The target is a response regulator from Nitrososphaerota: MATANKIRVLIIDDNEDVTEAVSDYIESIGDSCTSVNDGKQGLEVIKKEGHNYDAIILDLAMPDFSGYQVLESLKNQGLIEPNNIIIFTASSILDKDVQELMLIGIKTILPKPLSLEHLDETINRFRH

The starting binder is a nanobody (VHH): EVQLVESGGGLVQAGGSLRLSCVASGITSGIYSMAWYRQPPGNERDWVATILDDRTYYADSVKGRFTVSRDNAKNTLYLQMNSLEPEDTATYYCWDQIRMIWGQGTLVTVSS

In silico complex, binder last:
């Protein structure tokens, strides 16, 4: 009889309070979360280890190397759809921006502030 | 457990209007991040409109003609479609971004 798998999450967000809150919650329910607070470092983790994660939560508005830049690099390497990327956004985005995200294969955009109930519902979609 | 059921599609003449509904059942936390997609005959599914909490976003091809709204008391997402054109002919699907599920679709046919 198969048991429920442990969900492995990568969160990329420059706000340490956000990554800490998400990580603490995910680990409290028996799952695993890796936090990265830098966009460029986050991109490197996805490129090298993306296959180790069931879901990748990506913030768009990061200083120095934005989530948009992460997504552009991943698109150019065909790495959007193989990685289950979930966008968290607190900033106002334009219709054009949402359209671009959808065209590159993003299907899930969740608004901040973080609702733990919504996070739980989203993550459980990857549980078998 | 969670289901999305679209309704309100049908045959309408160009220039006409339709209102689509998407009823969500089996949910406890409301419908906050939802989208409409459409699949024209013989084509891939295209994004139409998105509602994120209290903000709405539209594809260029429908902006100004379509309006997305919701009624959380009824767990229902709406798409008001005005000034319909034959190019709007498609099966329309609702998508729940939080629960990552699709509805079964409702067919809209716009005749010349």
């Amino acid at each position: 009889m198969a048991t429920a798998n442990k969900i492995r999450v990568l969160i990329i967000d420059d706000n340490e309070d956000v990554t800490e809150a998400v990580s603490d919650y995910i680990e409290s329910i028996g799952d695993s979360c890796t936090s990265v607070n830098d966009g460029k470092q986050g991109l490197e983790v996805i490129k090298k280890e993306g296959h180790n994660y069931d879901a990748i939560i990506l913030d768009l508005a990061m200083p120095d190397f934005s989530g948009y830049q992460v997504l552009e690099s991943l698109k150019n390497q065909g790495l959007i759809e193989p990685n289950n990327i979930i966008i968290f956004t607190a900033s106002s985005i334009l219709d054009k921006d949402v359209q671009e995200l959808m065209l590159i294969g993003i299907k899930t955009i969740l608004p901040k502030p973080l609702s733990l109930e919504h996070l739980d519902e989203t993550i459980n979609r990857f549980r078998h | 457990e969670v289901q999305l059921v679209e309704s309100g599609g049908g045959l309408v003449q160009a220039g006409g209007s339709l209102r689509l509904s998407c009823v969500a059942s089996g949910i406890t936390s409301g419908i906050y991040s939802m989208a409409w997609y459409r699949q024209p005959p013989g084509n891939e599914r295209d994004w139409v409109a998105t509602i994120l909490d209290d903000r709405t976003y539209y594809a260029d091809s429908v902006k100004g003609r379509f309006t997305v709204s919701r009624d959380n008391a009824k767990n229902t997402l709406y798409l008001q479609m005005n000034s319909l054109e034959p190019e709007d002919t498609a099966t329309y699907y609702c998508w729940d971004q939080i629960r990552m599920i699709w509805g079964q679709g409702t067919l809209v046919t716009v005749s010349s």

The site spans target residues I93 to F126, with helices bearing D95, V98, M102, E121 and R125, and a loop running from I106 to K112. Numbering is sequential along each chain, not an antibody scheme. All structures and effects here come from prediction, and binding was never measured. Each variant makes a substitution in the template, the best binder so far, and is compared with it.

Q: CDR2 residue L52 rests against target I109. What does L52F do?

A: The predicted effect is negative, and no reliable binding pose emerges. A rigid ring may fit here less well than leucine.

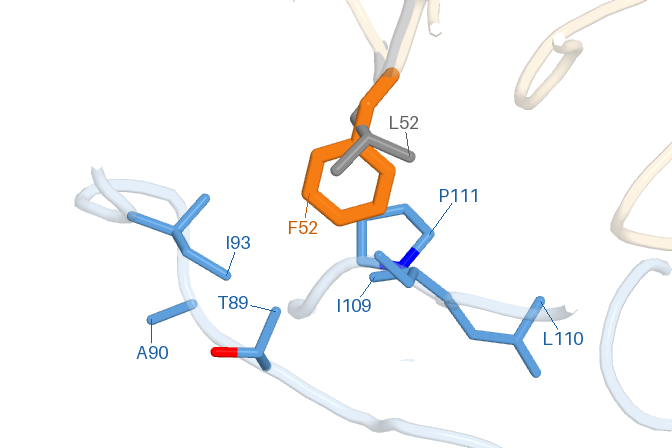
L52F near target I93, I109 and P111, with the old side chain gray, the new one orange and target residues blue. Here and below, any dashes link polar atoms that lie close in one sampled model; some don't hold up in repeat predictions, and the text doesn't count them.

Q: In CDR3, M100 lies against target R125 and F126. How does M100L fare?

A: It is predicted to be neutral, so M100 stays. Leucine keeps those contacts and adds target T108, apparently serving as a similar-sized hydrophobic stand-in.

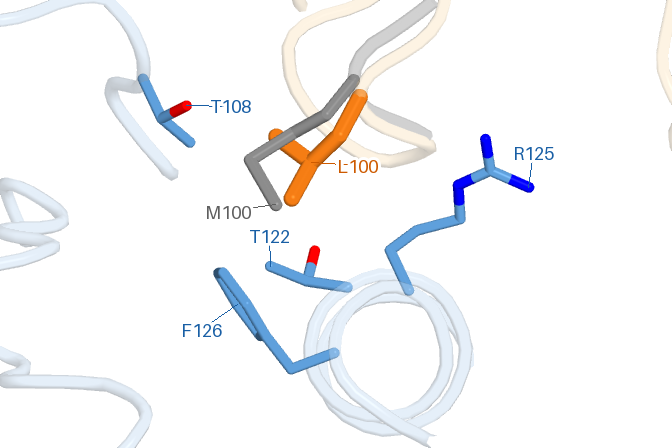
M100L with target T108, R125 and F126.

Q: What about M100F, at the same contact with target R125 and F126?

A: The prediction is negative, with no dependable placement of the binder. Space that admits methionine or leucine may be too tight for a ring.

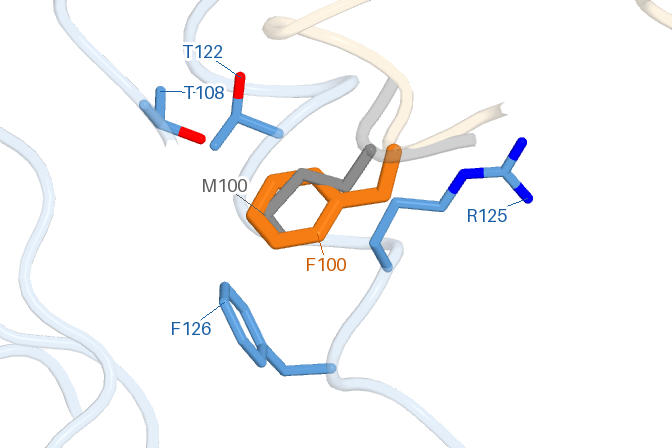
M100F beside target T122, R125 and F126.

Q: Y57 in CDR2 covers target I93, L94, D95 and V98. What follows from Y57F?

A: The predicted effect is positive, and this becomes the template. F57 touches only D95 and V98. Binder R55 gains a salt bridge to target D95, which binder K63 gives up, and a hydrogen bond to the target's I93 backbone. The binder's Y58 backbone bonds to target Q99. Removing the hydroxyl may let CDR2 settle more favorably.

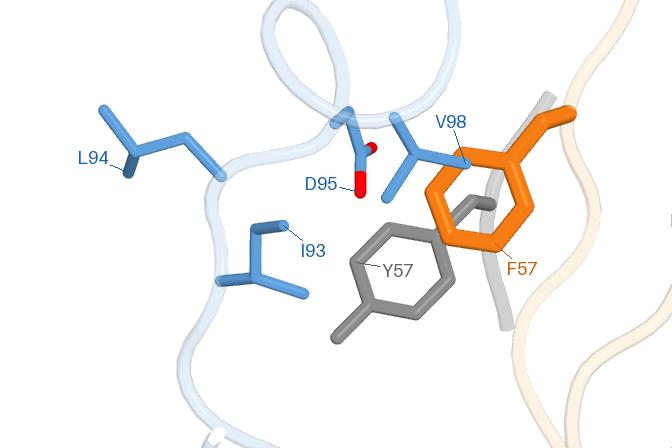
Y57F with target I93, L94, D95 and V98.

Q: R55 in CDR2 pairs with target D95 and hydrogen-bonds to the target backbone at S91 and I93. What does R55V do?

A: Its predicted effect is negative. Valine makes no lasting contact, and binder Y58 and D60 lose their bonds to target Q99. A short, uncharged side chain probably cannot replace arginine's reach and charge.

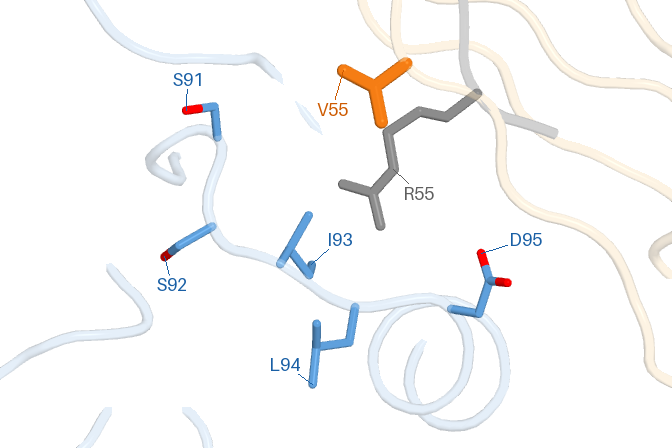
R55V near target S91, I93 and D95.

Q: T50 in CDR2 only grazes target M102. Does T50S matter?

A: The modelled effect is neutral, and T50 stays. Serine grazes M102 too, suggesting that threonine's methyl contributes little.

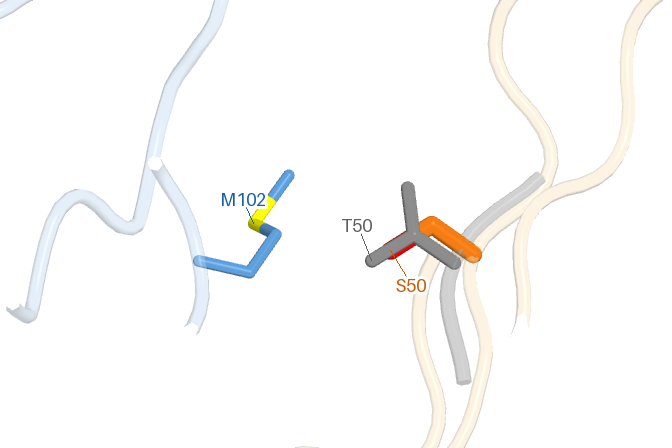
T50S beside target M102.

Q: CDR1 residue S33 lightly brushes target I109. What comes of S33W?

A: A strongly negative effect is predicted, with no convincing pose. Tryptophan is probably too bulky to sit beside this target loop.

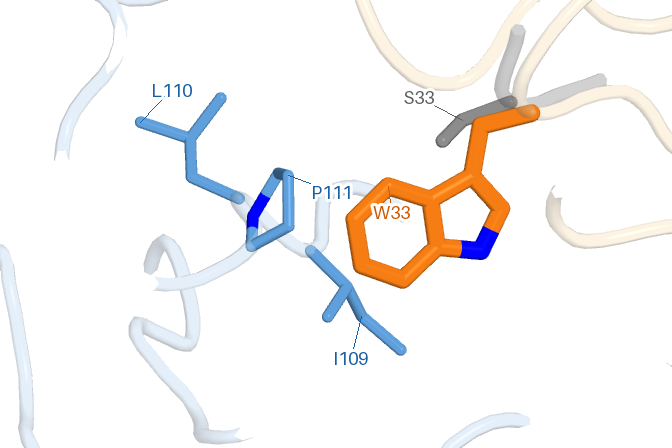
S33W near target I109, L110 and P111.

Q: Q97 in CDR3 contacts target K107 and T108, bonds to T108 through its own backbone, and hydrogen-bonds to the target's I109 backbone. How does Q97M fare?

A: The predicted effect is strongly positive, and M97 joins the template. Methionine gives up the I109 bond, keeps the rest and reaches target M102. Hydrophobic contact seems worth more here than the amide's hydrogen bond.

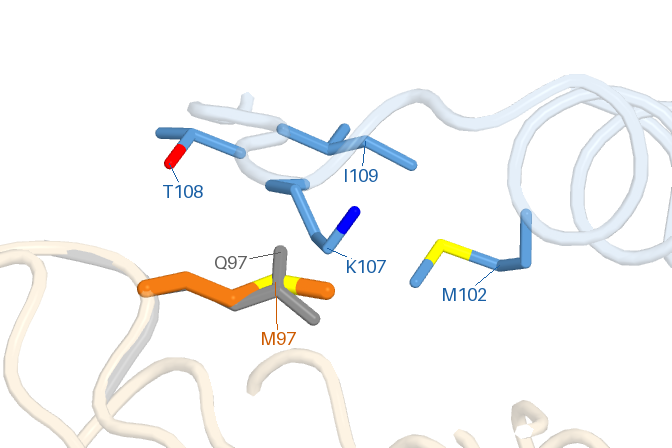
Q97M with target M102, K107, T108 and I109.

Q: Binder L52 now touches target V98 as well as I109. What does L52F do in this template?

A: The prediction comes out negative. The ring contacts target I109 and P111 but leaves V98, suggesting that leucine's shape suits the space between V98 and I109 better.

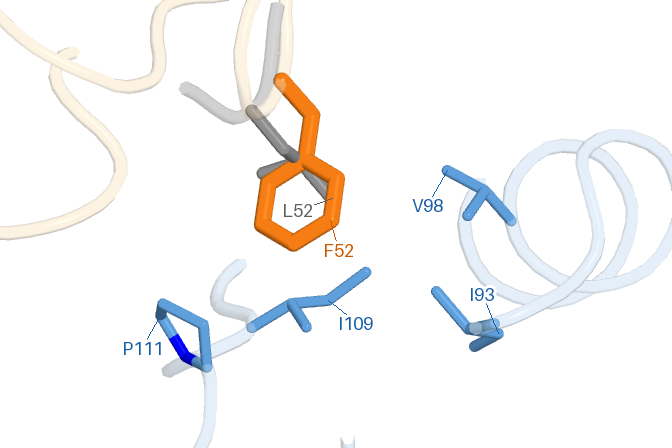
L52F with target V98, I109 and P111.

Q: Binder S33 sits at the fringe of target I109 and P111. What about S33N?

A: The effect is predicted to be positive, and N33 is carried forward. Asparagine hydrogen-bonds to the target's I109 backbone and rests on P111. Binder D53 gains a bond to the target's K112 backbone, while binder S29 and R55 lose theirs to target E121 and S91, respectively. Asparagine seems long enough to reach the loop without tryptophan's bulk.

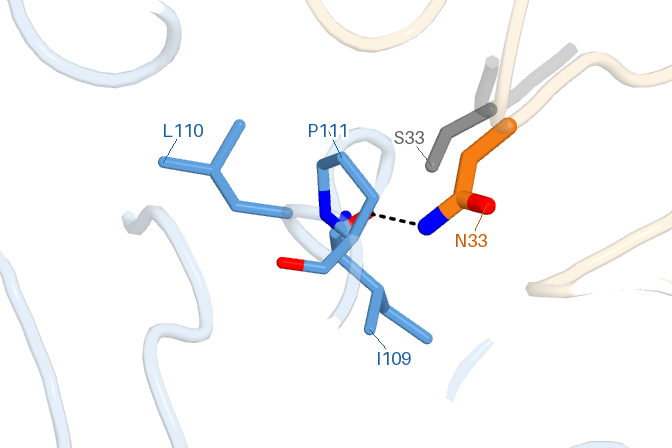
S33N beside target I109, L110 and P111.

Q: R99 in CDR3 forms a salt bridge with target E121, and its backbone bonds to target R125. What follows from R99S?

A: The computed effect is negative. The backbone bond survives, but the salt bridge goes, as do the contacts of binder Y32 and N33 with target P111. The charge pair probably helps hold the binder in position.

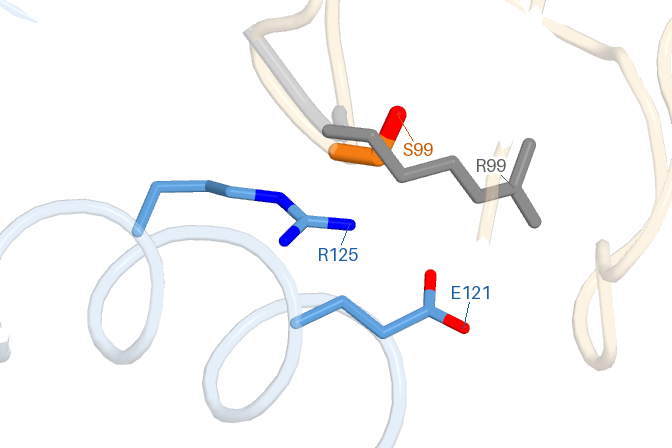
R99S with target E121 and R125.

Q: Binder M97 nestles against target M102, T108 and I109, with a backbone bond to T108. What does M97D do?

A: The prediction is strongly negative, and no trustworthy pose is found. Burying a charge against this largely hydrophobic patch is likely costly.

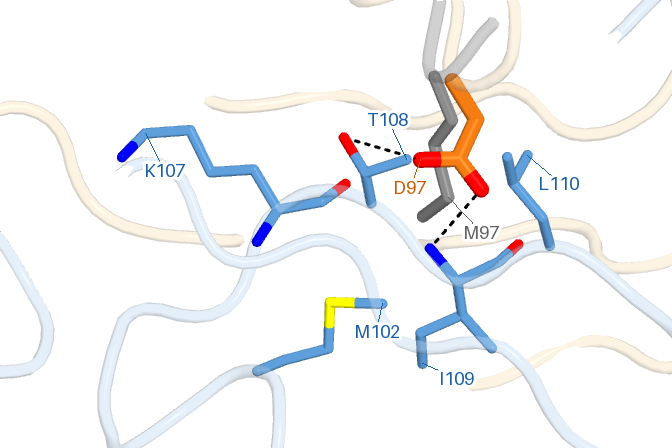
M97D near target M102, T108 and I109.

Q: S29 in CDR1 now only skims target E121. How does S29T fare?

A: Neutral is the prediction, so S29 remains. Threonine makes the same faint contact.

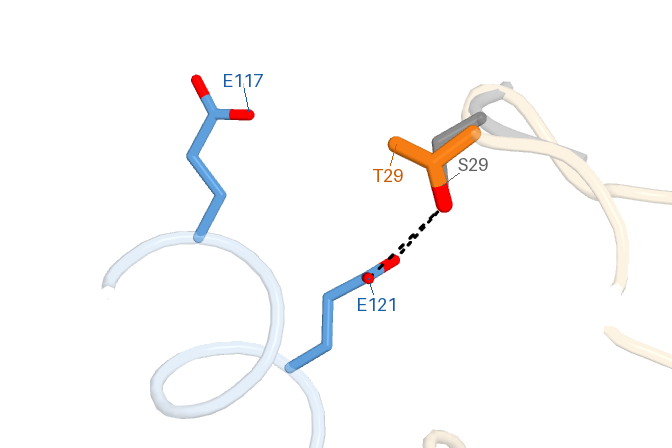
S29T near target E117 and E121.

Q: And S29A, which removes the hydroxyl near target E121?

A: The predicted effect is neutral, leaving the template as it is. Alanine has no persistent contact, so this position appears to contribute little.

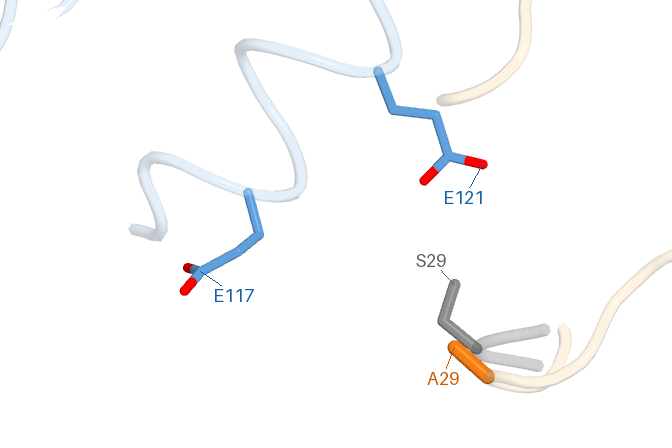
S29A near target E117 and E121.

Q: I98 in CDR3 contacts target P111, H118 and E121, and its backbone bonds to target T122. What comes of I98L?

A: A negative effect is predicted. Leucine trades target P111 for L110 and keeps the rest. Binder N33 also leaves P111, and binder D53 loses its bond to target K112. Moving the side chain's branch point may disturb the fit along this loop.

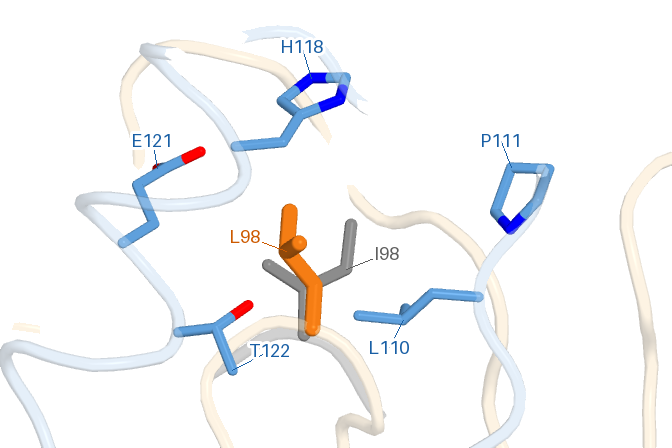
I98L with target L110, P111, H118 and E121.

Q: Binder L52 lies against target V98 and I109. What does L52Q do?

A: Its predicted effect is strongly negative. Glutamine only brushes I109, binder N33 loses its bond to that residue's backbone, and binder Y32 leaves target P111 and H118. A polar amide seems poorly suited to these hydrophobic neighbors.

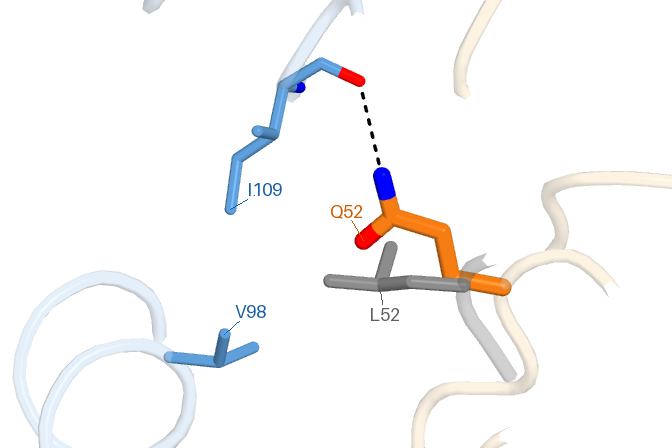
L52Q beside target V98 and I109.

The best design overall carries S33N+Y57F+Q97M, has a confidently modelled interface and is predicted to be far better than the start: EVQLVESGGGLVQAGGSLRLSCVASGITSGIYNMAWYRQPPGNERDWVATILDDRTFYADSVKGRFTVSRDNAKNTLYLQMNSLEPEDTATYYCWDMIRMIWGQGTLVTVSS

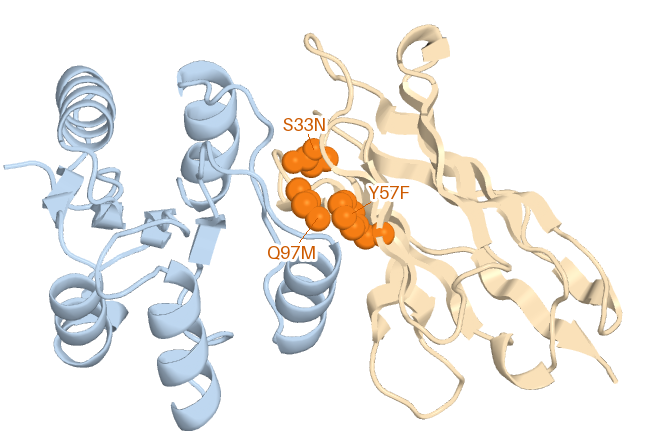
The whole final complex, with the target pale blue, the binder pale orange and side chains that differ from the start as orange spheres.

For this target, the predictions favor well-fitted hydrophobic side chains on the V98, M102 and I109 surface: methionine at binder position 97, leucine at 52, and phenylalanine over tyrosine at 57. They favor asparagine at binder 33 to bond with the loop backbone, isoleucine at 98 against target P111 and H118, and methionine or leucine at 100 against target R125 and F126. Arginines at binder 55 and 99 pair with the target's acidic D95 and E121. Binder positions 29 and 50 tolerate the small changes tried.

The predictions disfavor bulky rings at binder 33, 52 and 100, glutamine at 52, a negative charge at 97, leucine at 98, and replacing either arginine with a short, uncharged residue.